Fitting a nanobody to an aromatic surface on a Campylobacter cyclophilin-like protein

A surface that mixes aromatic rings with charged groups asks two things of a binder: it must cover the rings closely, and it must leave no buried polar group without a partner. The site considered here, on a cyclophilin-like domain-containing protein from Campylobacter, sets tyrosines, a phenylalanine and a tryptophan among glutamates and a lysine. All structures and binding changes described below are predictions of a computational model, not experimental observations.

Target sequence: MRKILAIFMLFAGLNLAAEEKMQNLKIVLKSSNGEATAILDDTAAARSFAAQLPLTLNLEDYGGHEKVAKLPKPLDTRGAPSGSDGKKGEISYFAPWNNFVIYYGYQPYYEGIVRLGVIEGDVSSVVKDGQIKIELVK

Starting nanobody (VHH): QVQLVESGGGLVQAGDSLRLSCAASGRTFKYADLGWFRQAPGKERERVASINFYGNSTDYADSVKGRFTISRDNAKRTLYLQMNTLKPEDTAVYYCAATLGRWDTYWGQGTQVTVSS

Here is the predicted structure of the unmutated complex.
């Protein structure tokens, strides 16, 4: 009796977390090497990024651990911390230069980094210099 | 905006050392990729050394590897070039450069380095 109730409470907690995660916006990134999906954070910056989609950007390498491209318009960074680290698989915004960023390696904390979301699974299909198309998933 | 001012150039003998400094204005220095370039009379400007804004990646022209060292001090907003074992072919005007947002490059006025044999 007690163990079954504890299992239900645990599953109910997991279901609530899953529902909140499923409410986040999902995007697809398309390169000449293939596609990847990402889940956007529930933040002002991520919502303002989504509001600019669809986008076609030209990725370039920076520092051997990230791909970057300038956005057409600045993002709304209200409520964001002053900086962040960058982890492999994260997509971020570098506010000082208005850059969209894909991390394929680790970036220690730096002022001006604002996380937007996380790529699901392998990043290799979108870690490439050149054109990338970014769209909301319906 | 970034304004850049080089100093530390001069006339020296072959084998001597010099340290160039580049003082920057503005709060955006810590976000700039930095480099030293040089131009000898009748030649095109060439990259000597570069350092990314993280400070974790440097690169050097083959002609200066092992002799020159680039470094940056974000707190002092200063870029340095330590030039050891100078040769007459190092004679040039040396320019500090800052690249902001990967597309906007700002240049200093240059400092003359002359190495006599």
């Amino acid at each position: 009796m007690r163990k079954i109730l504890a299992i239900f409470m645990l599953f109910a907690g997991l279901n609530l977390a899953a529902e909140e995660k499923m409410q986040n916006l999902k995007i697809v990134l398309k390169s000449s090497n293939g596609e990847a999906t990402a889940i956007l954070d529930d933040t002002a910056a991520a919502r303002s990024f989504a509001a600019q989609l669809p986008l076609t950007l030209n990725l370039e390498d920076y520092g051997g651990h990230e791909k970057v491209a300038k956005l057409p318009k600045p993002l709304d960074t209200r409520g964001a911390p002053s900086g962040s680290d960058g982890k492999k698989g994260e997509i971020s915004y570098f506010a000082p230069w208005n850059n969209f960023v894909i991390y394929y390696g680790y970036q220690p904390y730096y002022e001006g980094i604002v996380r937007l979301g996380v790529i699901e699974g392998d990043v290799s299909s979108v870690v490439k210099d050149g054109q990338i198309k970014i769209e909301l998933v319906k | 905006q970034v304004q850049l001012v080089e100093s530390g150039g001069g006339l020296v003998q072959a084998g001597d050392s010099l340290r160039l400094s580049c003082a920057a204005s503005g709060r955006t220095f810590k976000y700039a990729d930095l480099g030293w370039f040089r131009q000898a009379p009748g030649k095109e400007r060439e990259r000597v050394a570069s350092i990314n804004f993280y400070g974790n990646s440097t690169d050097y022209a083959d002609s200066v590897k092992g002799r020159f060292t680039i470094s940056r001090d974000n707190a002092k907003r200063t870029l340095y070039l330590q030039m050891n074992t100078l040769k007459p072919e190092d004679t040039a005007v040396y320019y500090c450069a800052a690249t902001l947002g990967r597309w906007d490059t700002y240049w200093g006025q240059g400092t003359q380095v002359t190495v006599s044999s």

Residues are numbered sequentially along each chain, not by an antibody scheme, and belong to the nanobody unless marked as the target's. Each mutant is made from, and compared with, the best design so far, called the working design.

(1) N56T alters a CDR2 asparagine that only grazes target H65. Predicted binding is unchanged, and the starting design stays. The threonine makes no lasting contact, while Y31 gains a hydrogen bond to target E111. Position 56 seems to contribute little in this setting.

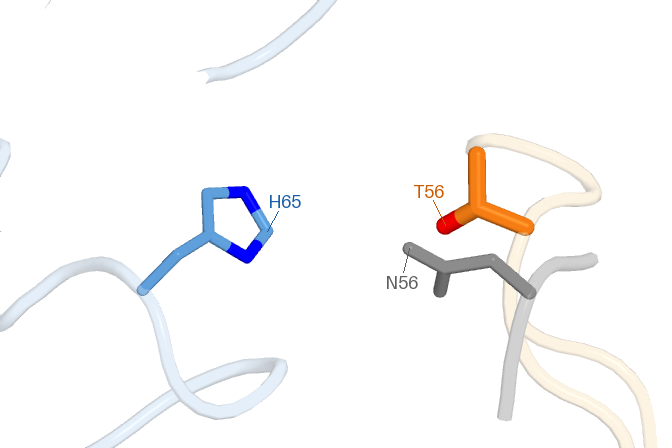
N56T beside target H65, with the old side chain in gray, the new one in orange and the target in blue. Here and below, any dashes link polar atoms that lie close in one sampled model; the text counts only contacts that most of the models share.

(2) K30M replaces a CDR1 lysine that forms a salt bridge with target E111 and a backbone hydrogen bond to target Y110. The mutant leaves predicted binding about the same and is not kept. Methionine retains the backbone bond and lies against target Y110, so nonpolar contact may make up for the lost charge pair.

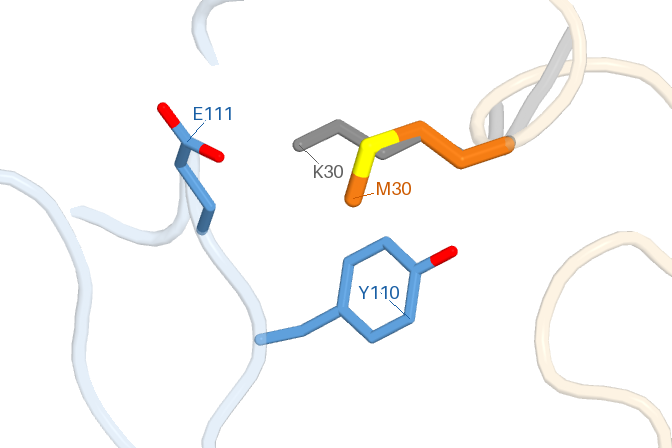
K30M with target Y110 and E111.

(3) K30T puts threonine in place of the same lysine, the partner of target Y110 and E111. This change is predicted to destabilize the complex and is discarded. The model finds no reliable binding arrangement. Since methionine is tolerated, the likely problem is threonine's short, branched shape more than its lack of charge.

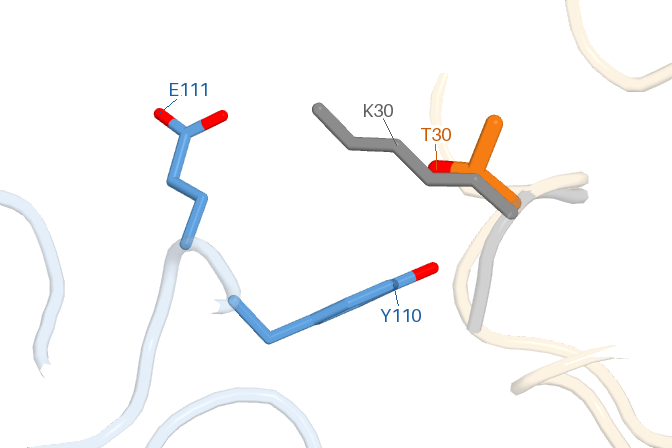
K30T with target Y110 and E111.

(4) T28D+K30I+F53P changes T28, which has no stable contact, along with K30 and the CDR2 residue F53. The latter rests against target Y62, F94 and Y110 and hydrogen-bonds to target Y62 through its backbone. Predicted binding is reduced, and the working design stands. The mutant cannot be placed with confidence. Proline restricts the backbone and isoleucine branches like threonine, but the effects cannot be separated.

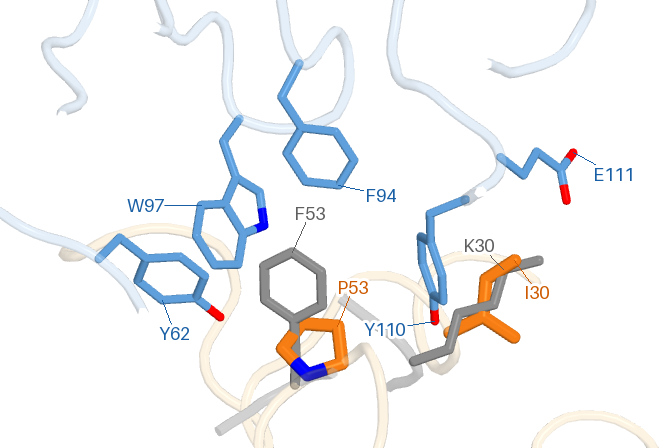
F53P and K30I with target Y62, F94, W97, Y110 and E111.

(5) Y31R+N52Y+L100D involves all three CDRs. Y31 lies against target F94, P96 and Y110, with a backbone hydrogen bond to target W97; N52 touches target Y62, and L100 brushes target W97. The combination is predicted to destabilize the complex and is dropped. No dependable geometry emerges. New charges beside nonpolar rings may be costly, as may extra bulk at position 52.

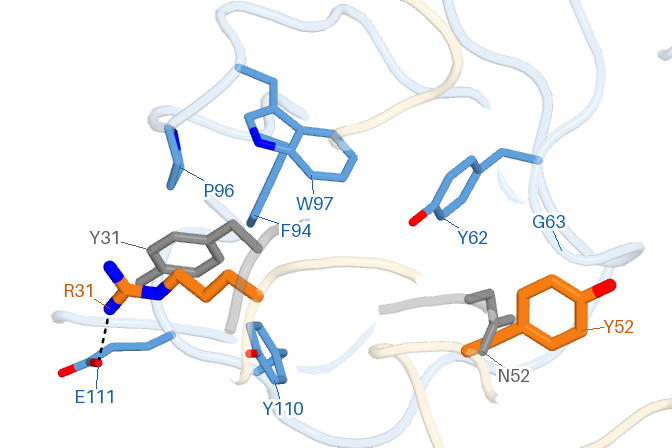
Y31R and N52Y with target Y62, G63, F94, P96, W97, Y110 and E111.

(6) Y31F+F53D+R102E alters both aromatic residues that touch target F94 and Y110, plus a CDR3 arginine that forms a salt bridge with target E60. Predicted binding is reduced, so none of these changes is kept. The mutant's position on the target is uncertain. An aspartate among rings and a glutamate facing another glutamate are both plausible liabilities, and the mild Y31F change cannot be judged separately.

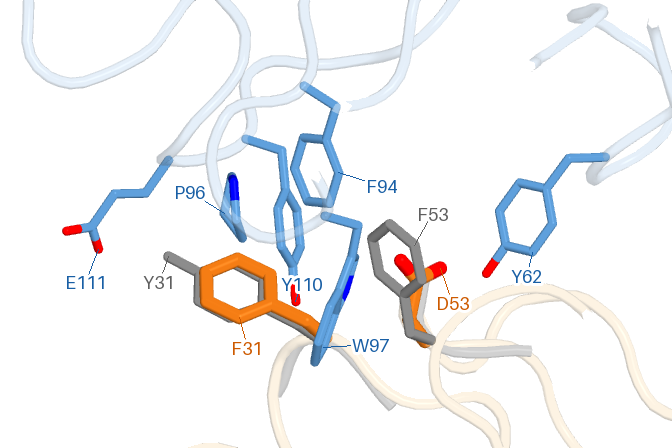
Y31F and F53D, with the mutant laid onto the earlier design's pose, beside target Y62, F94, P96, W97, Y110 and E111.

(7) Y31L+Y54L+G101N replaces Y31, at target F94, P96 and Y110, together with Y54 and G101. Y54 contacts target Y62, H65, E66, Q107 and Y110 and hydrogen-bonds to that glutamate, whereas G101 just reaches target W97. The mutant is predicted to destabilize the complex and is set aside. It has no well-defined binding mode. Leucine may be unable to reproduce tyrosine's flat face and hydroxyl, although the lost glycine could also matter.

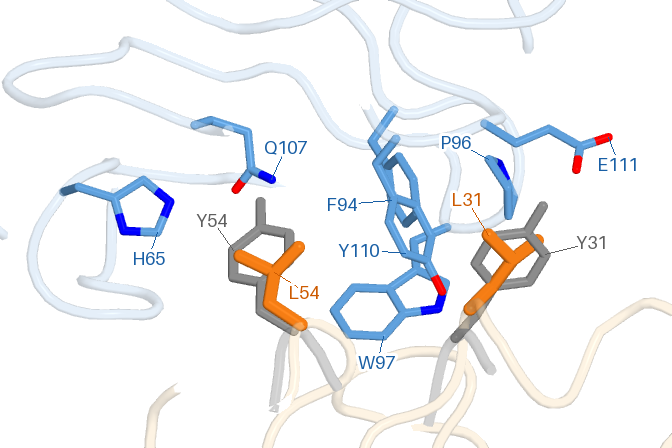
Y31L and Y54L with target H65, F94, P96, W97, Q107, Y110 and E111.

(8) L100F enlarges the CDR3 leucine that lightly touches target W97. Predicted binding is improved, and this becomes the working design. The phenylalanine has no steady partner on the target, so direct contacts do not explain the gain; it may influence the shape of the loop.

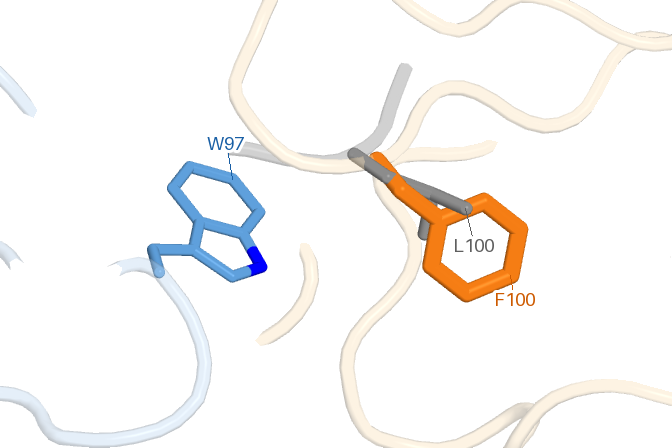
L100F beside target W97.

(9) D33L replaces a CDR1 aspartate that hydrogen-bonds to target Y62 and, in the working design, touches both that ring and target W97. The change is predicted to destabilize the complex severely and is rejected. No convincing placement remains. Leucine is close to aspartate in shape but has no hydrogen-bonding side chain, which suggests that the polar link matters.

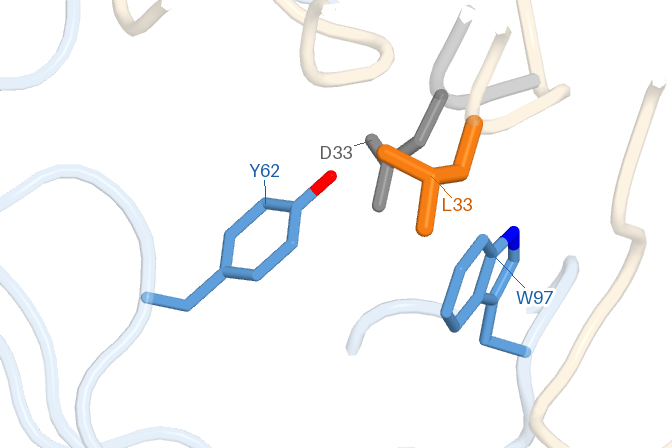
D33L with target Y62 and W97.

(10) W103E exchanges a CDR3 tryptophan that leans on target K70. It is predicted to stabilize the complex and is carried forward. The glutamate forms no persistent contact, though Y31 gains a hydrogen bond to the backbone of target E111. General attraction to the nearby lysine may help, but no salt bridge appears in this mutant.

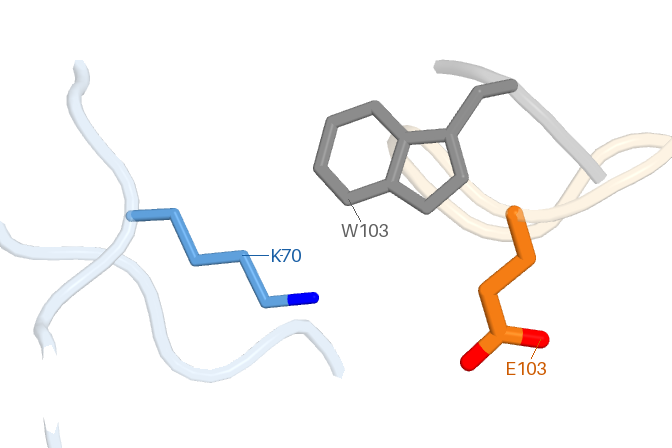
W103E beside target K70.

(11) Y54T shortens the tyrosine that spans target Y62, H65, E66, Q107 and Y110. Predicted binding is reduced, and the tyrosine stays. Threonine reaches only target Y110 and loses the hydrogen bond to target E66. In addition, Y31 lets go of target E111 and F53 loses its backbone bond to target Y62. The large ring thus appears to steady its neighbors as well as fill its own space.

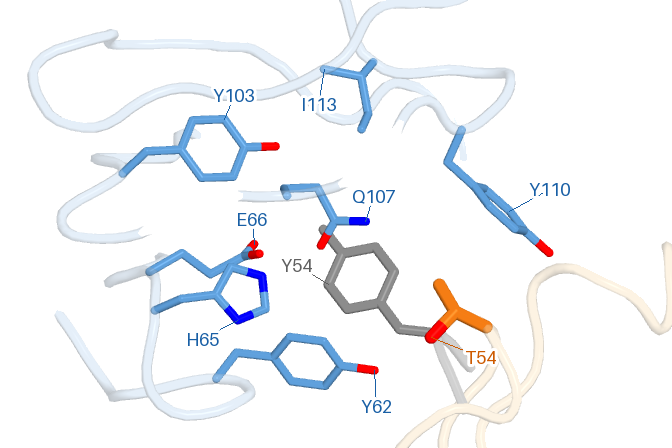
Y54T with target Y62, H65, E66, Y103, Q107, Y110 and I113.

(12) Y31D changes the tyrosine that now contacts target F94, P96, Y110 and E111, with hydrogen bonds to target W97 and E111. Predicted binding is sharply reduced, and the mutant is abandoned. The model cannot settle on a bound structure. Aspartate probably leaves the nonpolar patch uncovered while bringing negative charge close to target E111.

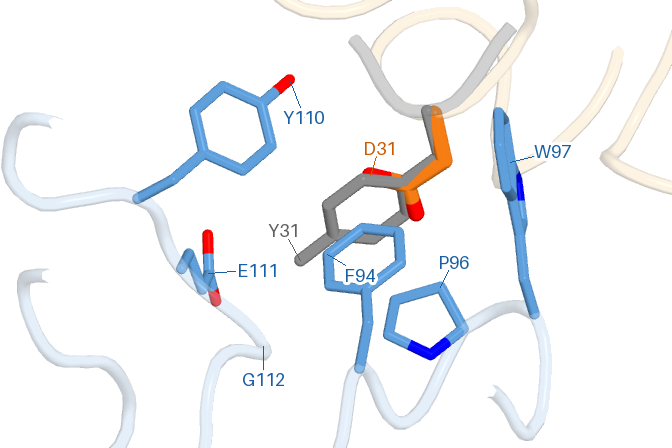
Y31D with target F94, P96, W97, Y110, E111 and G112.

(13) F53I replaces a ring that now sits among target Y62, F94, W97 and Y110, with backbone hydrogen bonds to both tyrosines. The change is predicted to stabilize the complex greatly and joins the working design. Isoleucine keeps all these partners, and N56 gains a hydrogen bond to the backbone of target G63. The contacts alone hardly explain so large an effect, but a smaller aliphatic group may let CDR2 seat more comfortably.

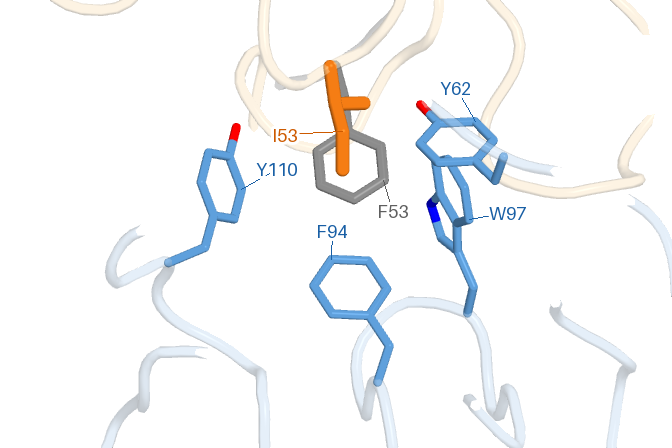
F53I with target Y62, F94, W97 and Y110.

(14) D33M substitutes methionine for the aspartate that touches target W97 and hydrogen-bonds to target Y62. Predicted binding is greatly reduced, so D33 remains. Methionine only skims the two rings, and the bond from N56 to target G63 disappears. As with leucine, a nonpolar side chain seems unable to replace the short polar anchor.

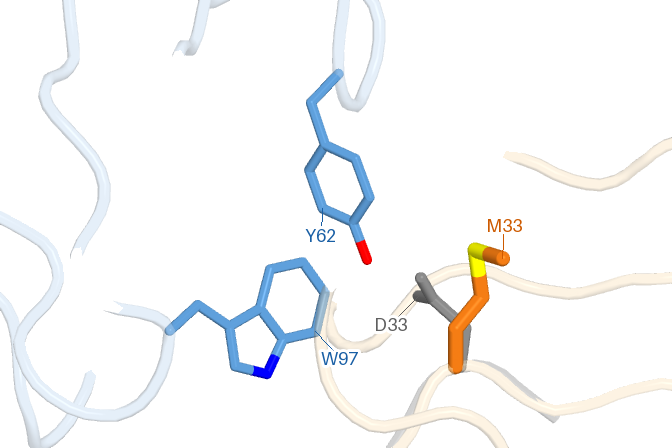
D33M with target Y62 and W97.

(15) A32Y+I53V+R102G changes A32, which has no regular target contact; I53, among target Y62, F94, W97 and Y110; and R102, paired with target E60. Together they are predicted to stabilize the complex, and all are kept. Neither Y32 nor G102 holds a contact, and V53 loses target F94 but keeps the other rings and its backbone bonds. N56 now hydrogen-bonds to target Q107 and framework N74 to target Y110, while F100 meets target P96. Y31 parts from target E111, and K30 loses its close packing there but keeps the salt bridge. This pattern suggests a resettling of the loops that cannot be credited to any one change.

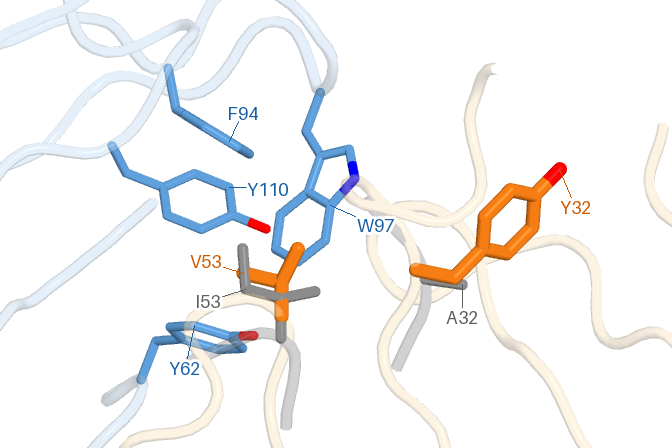
I53V and A32Y with target Y62, F94, W97 and Y110.

The best design overall is this last mutant, which differs from the start by A32Y+F53V+L100F+R102G+W103E. Its predicted binding is greatly improved over the start, and its interface is modelled with confidence. In that structure F100 lies against target P96 and W97, while target K70 forms a salt bridge with E103 and a hydrogen bond with the backbone of G101.

Final nanobody: QVQLVESGGGLVQAGDSLRLSCAASGRTFKYYDLGWFRQAPGKERERVASINVYGNSTDYADSVKGRFTISRDNAKRTLYLQMNTLKPEDTAVYYCAATFGGEDTYWGQGTQVTVSS

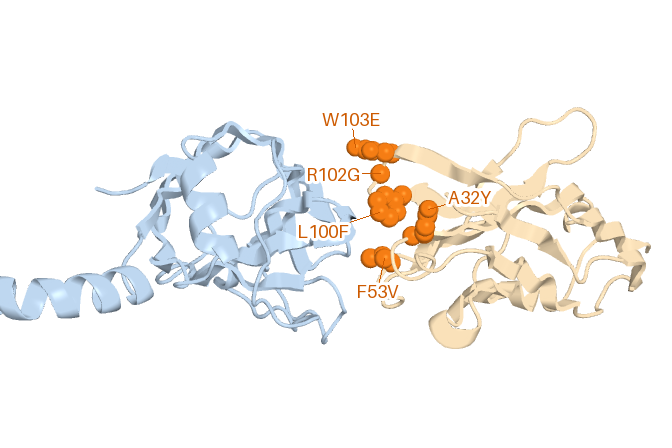
The whole final complex, with the target in pale blue, the nanobody in pale orange and side chains that differ from the start as orange spheres.

For this target, the predictions favor an interface carried by positions 31, 33, 53 and 54. Tyrosine suits position 31, over target F94, P96 and Y110, and position 54, where it also bonds to target E66. Position 33 favors aspartate as a partner for target Y62. Position 53 favors a compact, branched hydrophobic residue: isoleucine, or valine in the combination tested. Around this core, the model prefers a long side chain at 30, phenylalanine at 100 and glutamate at 103, near target K70; the salt bridges to target E60 and E111 each appear dispensable. The predictions argue against threonine at 30 or 54, aspartate at 31 and nonpolar replacements at 33.